# Mutating a minibinder against a bacterial PqqD family protein

The surface covered on the target, a bacterial PqqD family protein, comprised an exposed strand, loops rich in lysines and hydrophobic residues, and neighbouring helices. A 67-residue minibinder lay across it, using its first strand, its loops and its helix.

Target: MTESQEKTNLLELTPTRNVQWEFDENQLVVLLIPKFKNRFTVKYFEPLLAKKHFRLKLDTFGSFVWNQADGNATVMAIGDKMKTHFGDSVEPVYERVGKFIHMLQREKFITLNHPK

Starting binder: MKVTITDEDGRTTVGVRDPETGALKLSDIDEDATKLDPNSPEGRALRRLLRRRVIRLARRMAAYLAQ

Predicted structure:
């Protein structure tokens, strides 16, 4: 079906974390985002920085998704766990998780792979 | 949901997005975030570039996170 092909198989893909992170005092995830990533800006601009990272604090939703992104769970399975943990408050869960995963991939905070 | 982005020290908030209005409240990038003279054209330009990266990141995060 054309719509499913365009949104194709995101639910079947397996996200894996691709940036450094840590937990804050409330067990929420903080992503450590390099201020510069490409070779030109790293070569010429990064040496001019006193502080190399931004810290991006995720909320409880984002932290729960991030904690599951270990390369072993599909986006669908992550959504299933979100539904079990948060209940109806997370609906529409697959759309919300999918949008979040897509943003993380676009920023290269995760990679997406096919399951084995 | 609020999107909170801080500098590396964790105490200097550089971007917060109000989830109800979608408005983004930004602080300027701290003058000590770079090694350049903060009053130089180069220092200002580098902080402006960093601020643009924060804005883009905050907007993308806010569009996808639930309140």
């Amino acid at each position: 079906m054309t719509e499913s092909q365009e949104k194709t198989n995101l639910l079947e893909l397996t996200p894996t974390r691709n940036v450094q992170w840590e937990f804050d005092e409330n067990q929420l995830v903080v992503l450590l985002i390099p201020k510069f990533k490409n070779r030109f800006t790293v070569k010429y601009f990064e040496p001019l920085l006193a502080k190399k990272h931004f810290r991006l604090k995720l909320d409880t939703f984002g932290s729960f998704v991030w904690n599951q992104a270990d390369g072993n769970a599909t986006v669908m399975a992550i959504g299933d766990k979100m539904k079990t943990h948060f209940g109806d408050s997370v609906e529409p869960v697959y759309e919300r998780v999918g949008k979040f995963i897509h943003m993380l991939q676009r920023e290269k905070f995760i990679t997406l792979n096919h399951p084995k | 949901m609020k999107v909170t982005i801080t500098d590396e020290d964790g105490r200097t908030t550089v971007g917060v997005r109000d989830p109800e209005t979608g408005a983004l409240k930004l602080s300027d990038i701290d003058e000590d975030a770079t090694k350049l003279d903060p009053n130089s054209p180069e220092g200002r330009a580098l902080r402006r570039l960093l601020r643009r990266r924060v804005i883009r990141l905050a907007r993308r995060m806010a569009a996808y996170l639930a309140q």

Every structure and binding effect described here was computed, not measured. Each variant was compared with the parent, the best design up to that point.

## L46Y

Binder Leu46, in the helix, rested against target Leu48. The L46Y variant's predicted engagement with the target faded sharply. No reliable pose emerged, so contacts offered no explanation, though tyrosine may have been too bulky or polar here.

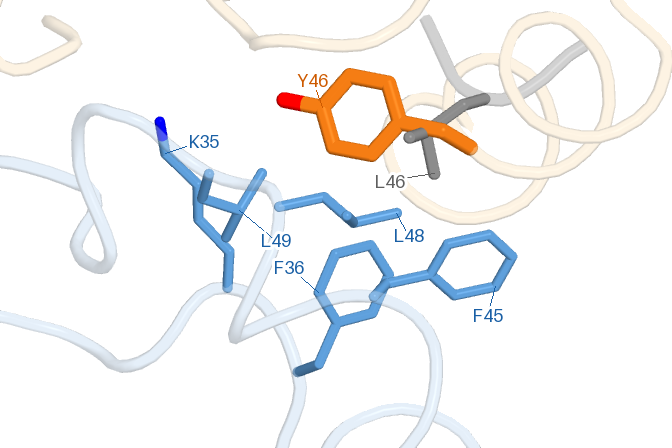
L46Y, with the old side chain gray, the new one orange, and target residues including Phe36, Phe45 and Leu48 blue. The close-ups each come from a single predicted structure, whose polar contacts are dashed; some don't hold up in repeat predictions, and the text doesn't count them.

## E8G

Binder Glu8, in a loop, touched target Lys51 and hydrogen-bonded to the backbone of Lys52 and His53. E8G left the binder's modelled hold about as it was. Glycine only grazed the target, and binder Asp32 lost its salt bridge to target Lys51, suggesting that these contacts contributed little overall.

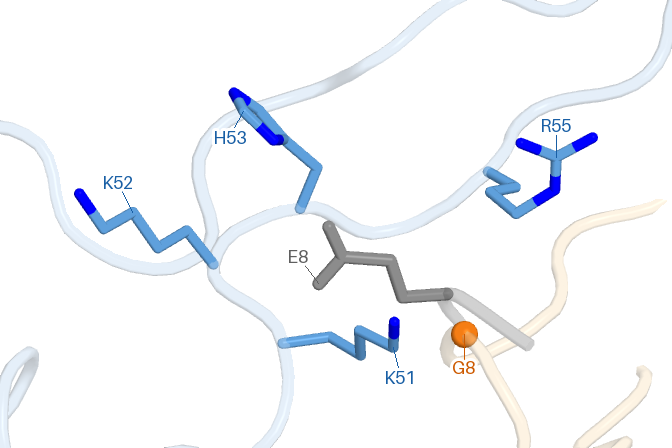
E8G beside target Lys51, Lys52, His53 and Arg55.

## A66G

Binder Ala66, late in the helix, had no lasting target contact. In the A66G variant, predicted recognition of the target roughly equalled the parent's. Glycine made no lasting contact either, and its flexibility probably cost little so near the chain's end.

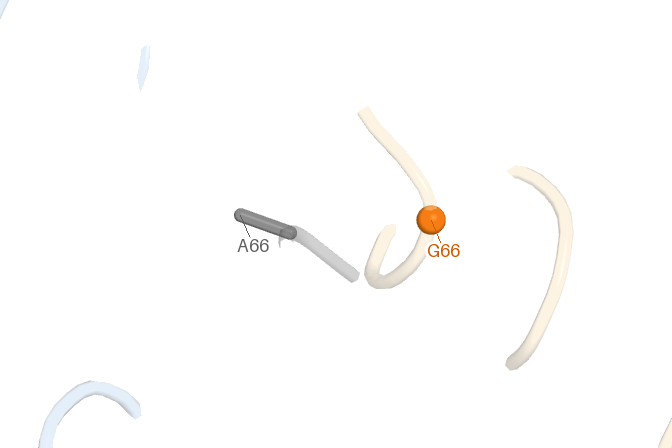
A66G, with the old binder laid onto the new pose and no target residue close enough to draw.

## A33F and L50Y

Binder Ala33, in a loop, shared a backbone hydrogen bond with target Ala50, while helical Leu50 nestled among target Lys35, Phe36, Leu49 and Phe54. Modelling suggested that, upon A33F and L50Y, the binder lost much of its affinity. Its placement became uncertain, and either new ring could have crowded the interface.

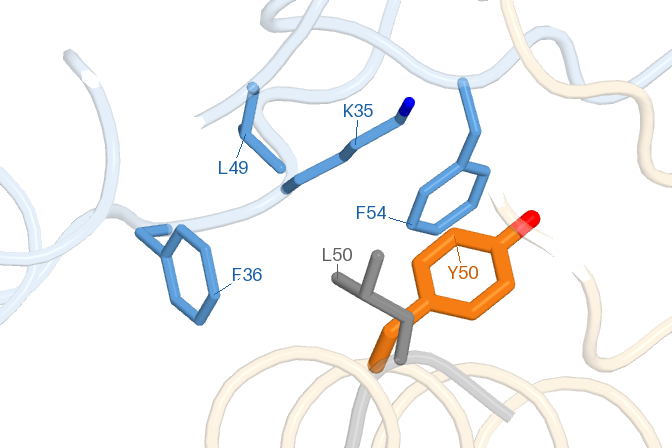
L50Y among target Lys35, Phe36, Leu49 and Phe54.

## A33V

This mutation changed only binder Ala33, the backbone partner of target Ala50. Predicted binding after A33V was, tentatively, reduced. There was no dependable pose to inspect, but branched valine may have disfavoured the loop shape needed for that pairing.

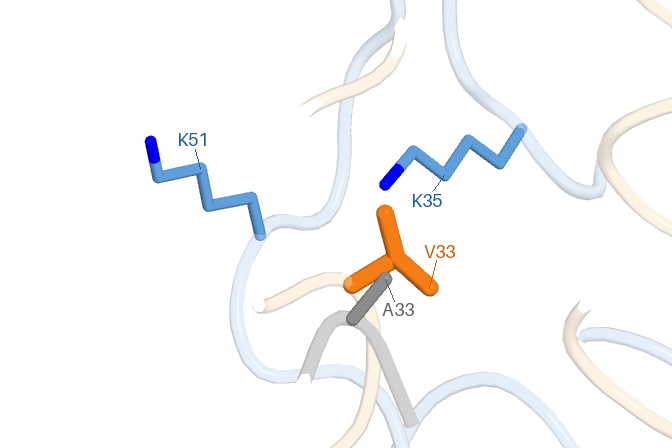
A33V near target Lys35 and Lys51.

## M1Q

Binder Met1 only brushed target Asp59. After M1Q, the binder was expected to bind more loosely. Glutamine brushed the same residue, but elsewhere binder Asp9 and Asp32 lost their salt bridges to target Lys51, and Tyr64 left target Met103. Those losses perhaps outweighed new contacts with target Glu107 and Lys99.

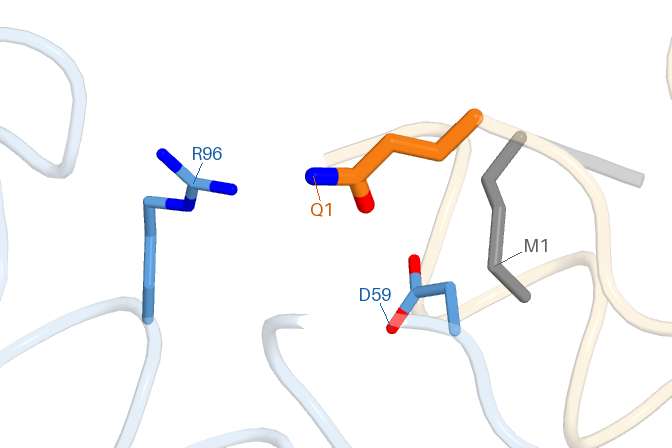
M1Q near target Asp59 and Arg96.

## D9T and M61A

Binder Asp9, in a loop, formed a salt bridge with target Lys51, and helical Met61 lay against target Leu56 and Met103. With D9T and M61A, computed engagement fell steeply. No trustworthy pose remained. Removing a charge pair, shortening a hydrophobic side chain, or both could have been responsible.

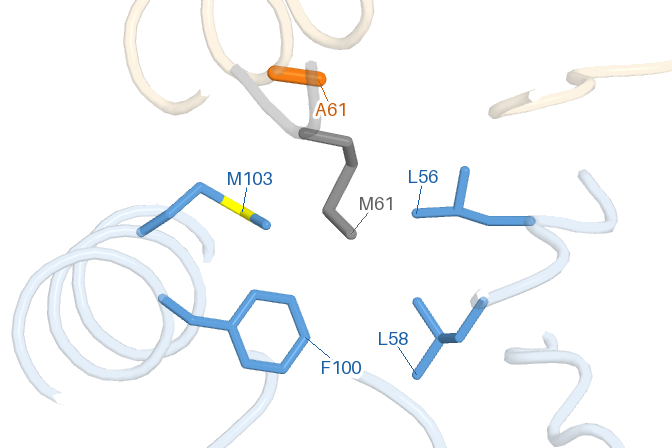
M61A facing target Leu56, Leu58, Phe100 and Met103.

## L24E and Y64V

Binder Leu24, in the third strand, had no regular target partner, while helical Tyr64 leaned on target Met103. L24E and Y64V left the predicted hold tighter, and this variant became the parent. Glu24 stayed out of the interface, whereas Val64 touched both Phe100 and Met103 of the target. Compact, nonpolar valine may have fitted that patch better, although neither mutation was tested alone.

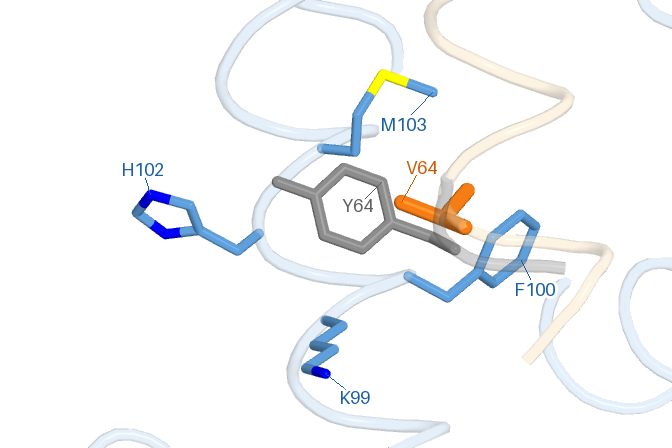
Y64V beside target Lys99, Phe100, His102 and Met103.

## T34E

Binder Thr34, in a loop, skimmed target Leu48, Leu49 and Ala50. In the T34E variant, modelled recognition was far poorer than in the parent. The binder could not be placed reliably. Threonine may have been shaping a loop whose neighbouring residues hydrogen-bonded to the target's backbone.

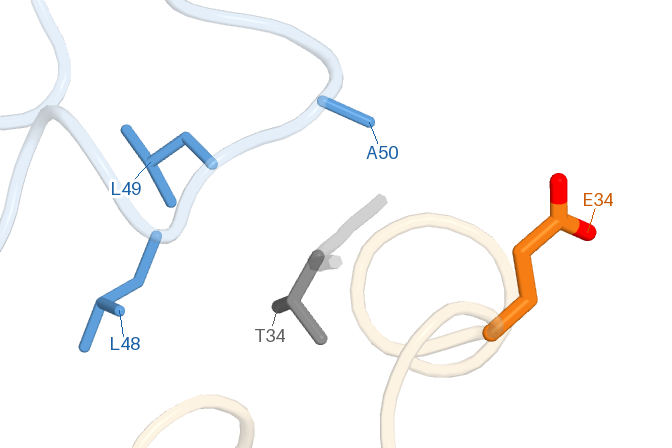
T34E laid onto the parent's pose, near target Leu48, Leu49 and Ala50.

## E8Y and R60W

Binder Glu8 contacted target Lys51, Lys52 and His53, while helical Arg60 formed a salt bridge with target Glu107, close to the like-charged Arg106. Modelling suggested that E8Y and R60W together cost the binder affinity. Tyr8 kept only target Lys51, whereas Trp60 spread over target Leu56, Met103, Leu104, Glu107 and Phe109. The added packing apparently did not repay the lost polar contacts, including a backbone hydrogen bond between binder Thr4 and target Lys57.

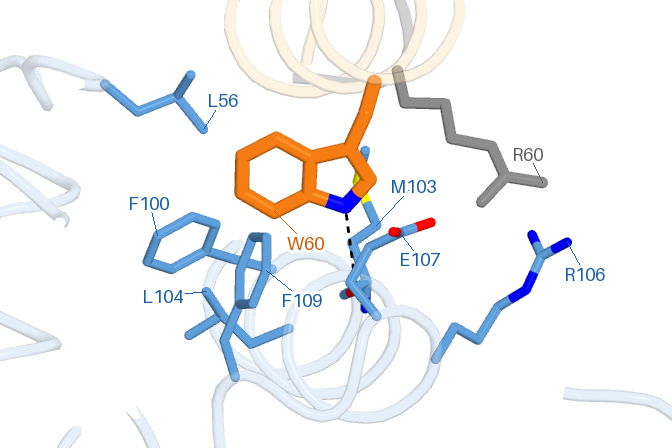
R60W among target residues including Leu56, Met103, Glu107 and Phe109.

## A33E

In this parent, binder Ala33 paired with the backbone of target Ala50 and Lys51. Computed binding after A33E appeared greatly reduced, and no convincing pose formed. Since valine had also fared poorly, the position probably needed a small side chain, even with target lysines nearby to attract glutamate.

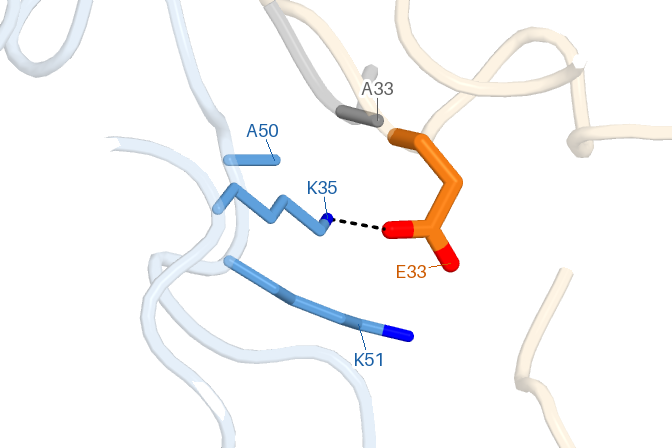
A33E near target Lys35, Ala50 and Lys51.

## D30E

Binder Asp30, in a loop, made glancing contact with target Lys51. After D30E, the binder was predicted to bind more loosely. Glu30 had no consistent target partner, and although the binder's N-terminus gained contacts, its Asp7, Asp9 and Asp32 all lost interactions with target Lys51. The longer side chain may have disturbed this acidic cluster.

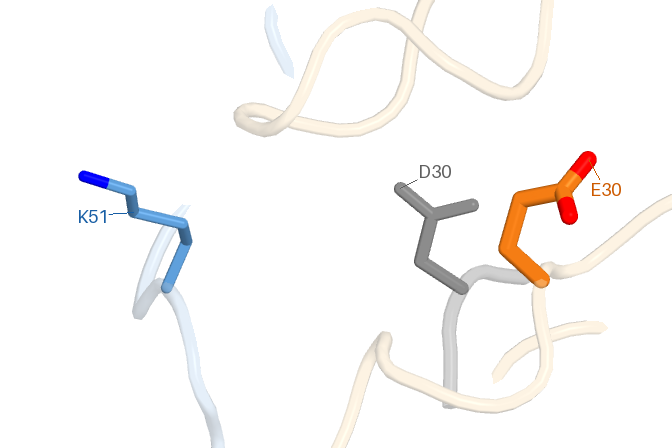
D30E near target Lys51.

## L50P

Binder Leu50 sat against target Lys35, Phe36, Leu49 and Phe54. The L50P variant's modelled engagement weakened drastically, leaving its placement unresolved. Proline lacks a backbone amide hydrogen, so it probably disrupted the helix as well as removing leucine's packing.

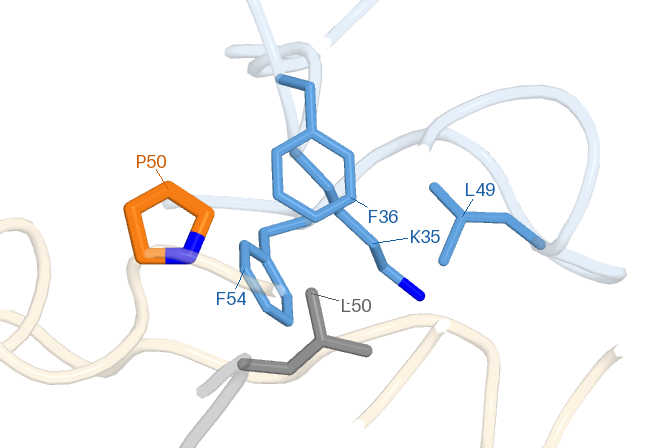
L50P laid onto the parent's pose, among target Lys35, Phe36, Leu49 and Phe54.

## L26F

Binder Leu26, in the third strand, made no sustained target contact. L26F tightened the predicted hold and was carried forward. Phe26 also remained outside the interface, so contacts did not explain the gain. The larger ring might have improved packing within the binder.

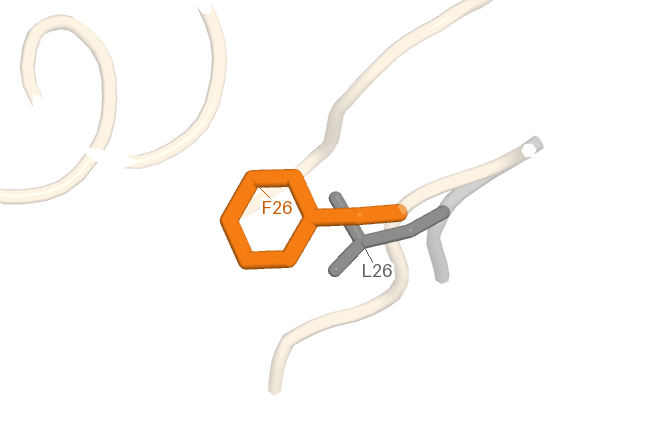
L26F, with no target residue near enough to draw.

## M1F and L50I

Binder Met1 now rested on target Asp59, and Leu50 still met target Lys35, Phe36, Leu49 and Phe54. With M1F and L50I, predicted recognition was poorer than in the parent. Phe1 reached a patch including target Phe61, Val65, Val97 and Phe100, but binder Ile50 and Leu46 no longer packed against target Phe36. Losing that ring may have outweighed the new patch, though the two mutations' effects could not be separated.

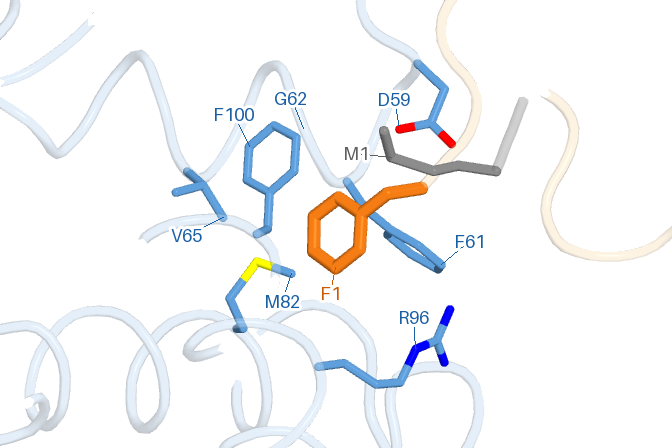
M1F, with the old binder laid onto the new pose, near target residues including Asp59, Phe61, Val65 and Phe100.

## T34S

Binder Thr34 lightly touched target Leu48, Leu49 and Ala50. Modelling suggested that, upon T34S, the binder lost a great deal of affinity. Ser34 grazed only target Leu48. Binder Leu50 lost target Leu49, while Met61 gained target Phe100. Serine retained a hydroxyl but, like glutamate, lacked threonine's beta branch, which may have braced the loop.

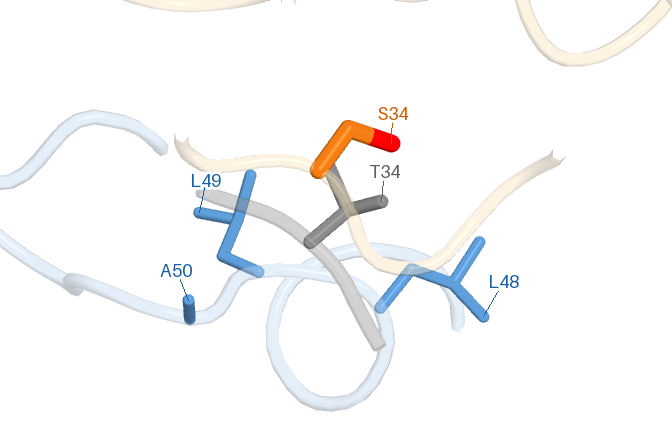
T34S beside target Leu48, Leu49 and Ala50.

## R53I

Binder Arg53, in the helix, hydrogen-bonded to the backbone of target Lys35. Predicted binding after R53I was, tentatively, improved, and the mutation was kept. Ile53 lay against target Phe36. A nonpolar side chain plausibly suited that ring better than a positive charge suited the lysines flanking it.

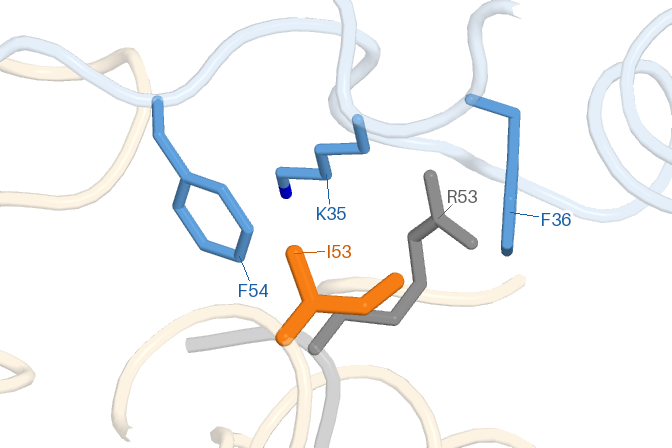
R53I near target Lys35, Phe36 and Phe54.

## L24E, L26F, R53I and Y64V together

The best design carried these four mutations and was predicted to bind far better than the starting binder.

Final binder: MKVTITDEDGRTTVGVRDPETGAEKFSDIDEDATKLDPNSPEGRALRRLLRRIVIRLARRMAAVLAQ

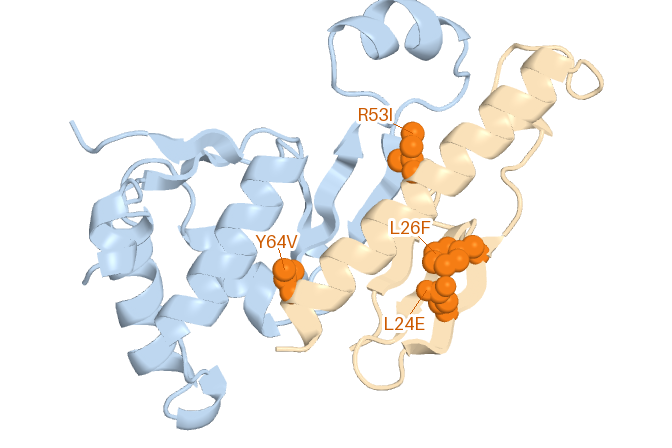
The final complex, with the target pale blue, the binder pale orange and the mutated side chains as orange spheres.

## What this target wanted from a binder

The predictions favoured a hydrophobic helix face. Binder Leu46, Leu49, Leu50 and Ile53 gathered around target Phe36, while binder Val54 met target Phe54. Further along, binder Met61 and Val64 covered target Leu56, Phe100 and Met103, and binder Arg56 and Arg60 supplied positive partners for target Glu107.

They also favoured keeping the backbone pairing of binder Thr4 and Thr6 with the target's strand, and of binder Ala33 and Lys35 with the stretch just before it. That binder loop fared best with small alanine at position 33, threonine at 34 and aspartate at 30, near the acidic residues surrounding target Lys51. Outside the interface, phenylalanine was preferred to leucine at binder position 26.

The changes to avoid, by these predictions, were larger side chains at binder position 33, glutamate or even serine at 34, glutamate at 30, glutamine at 1, tyrosine at 46 and proline at 50. Extra contact alone was a poor guide: the double mutants carrying Trp60 or Phe1 gained broad aromatic packing, yet both were predicted to bind more weakly.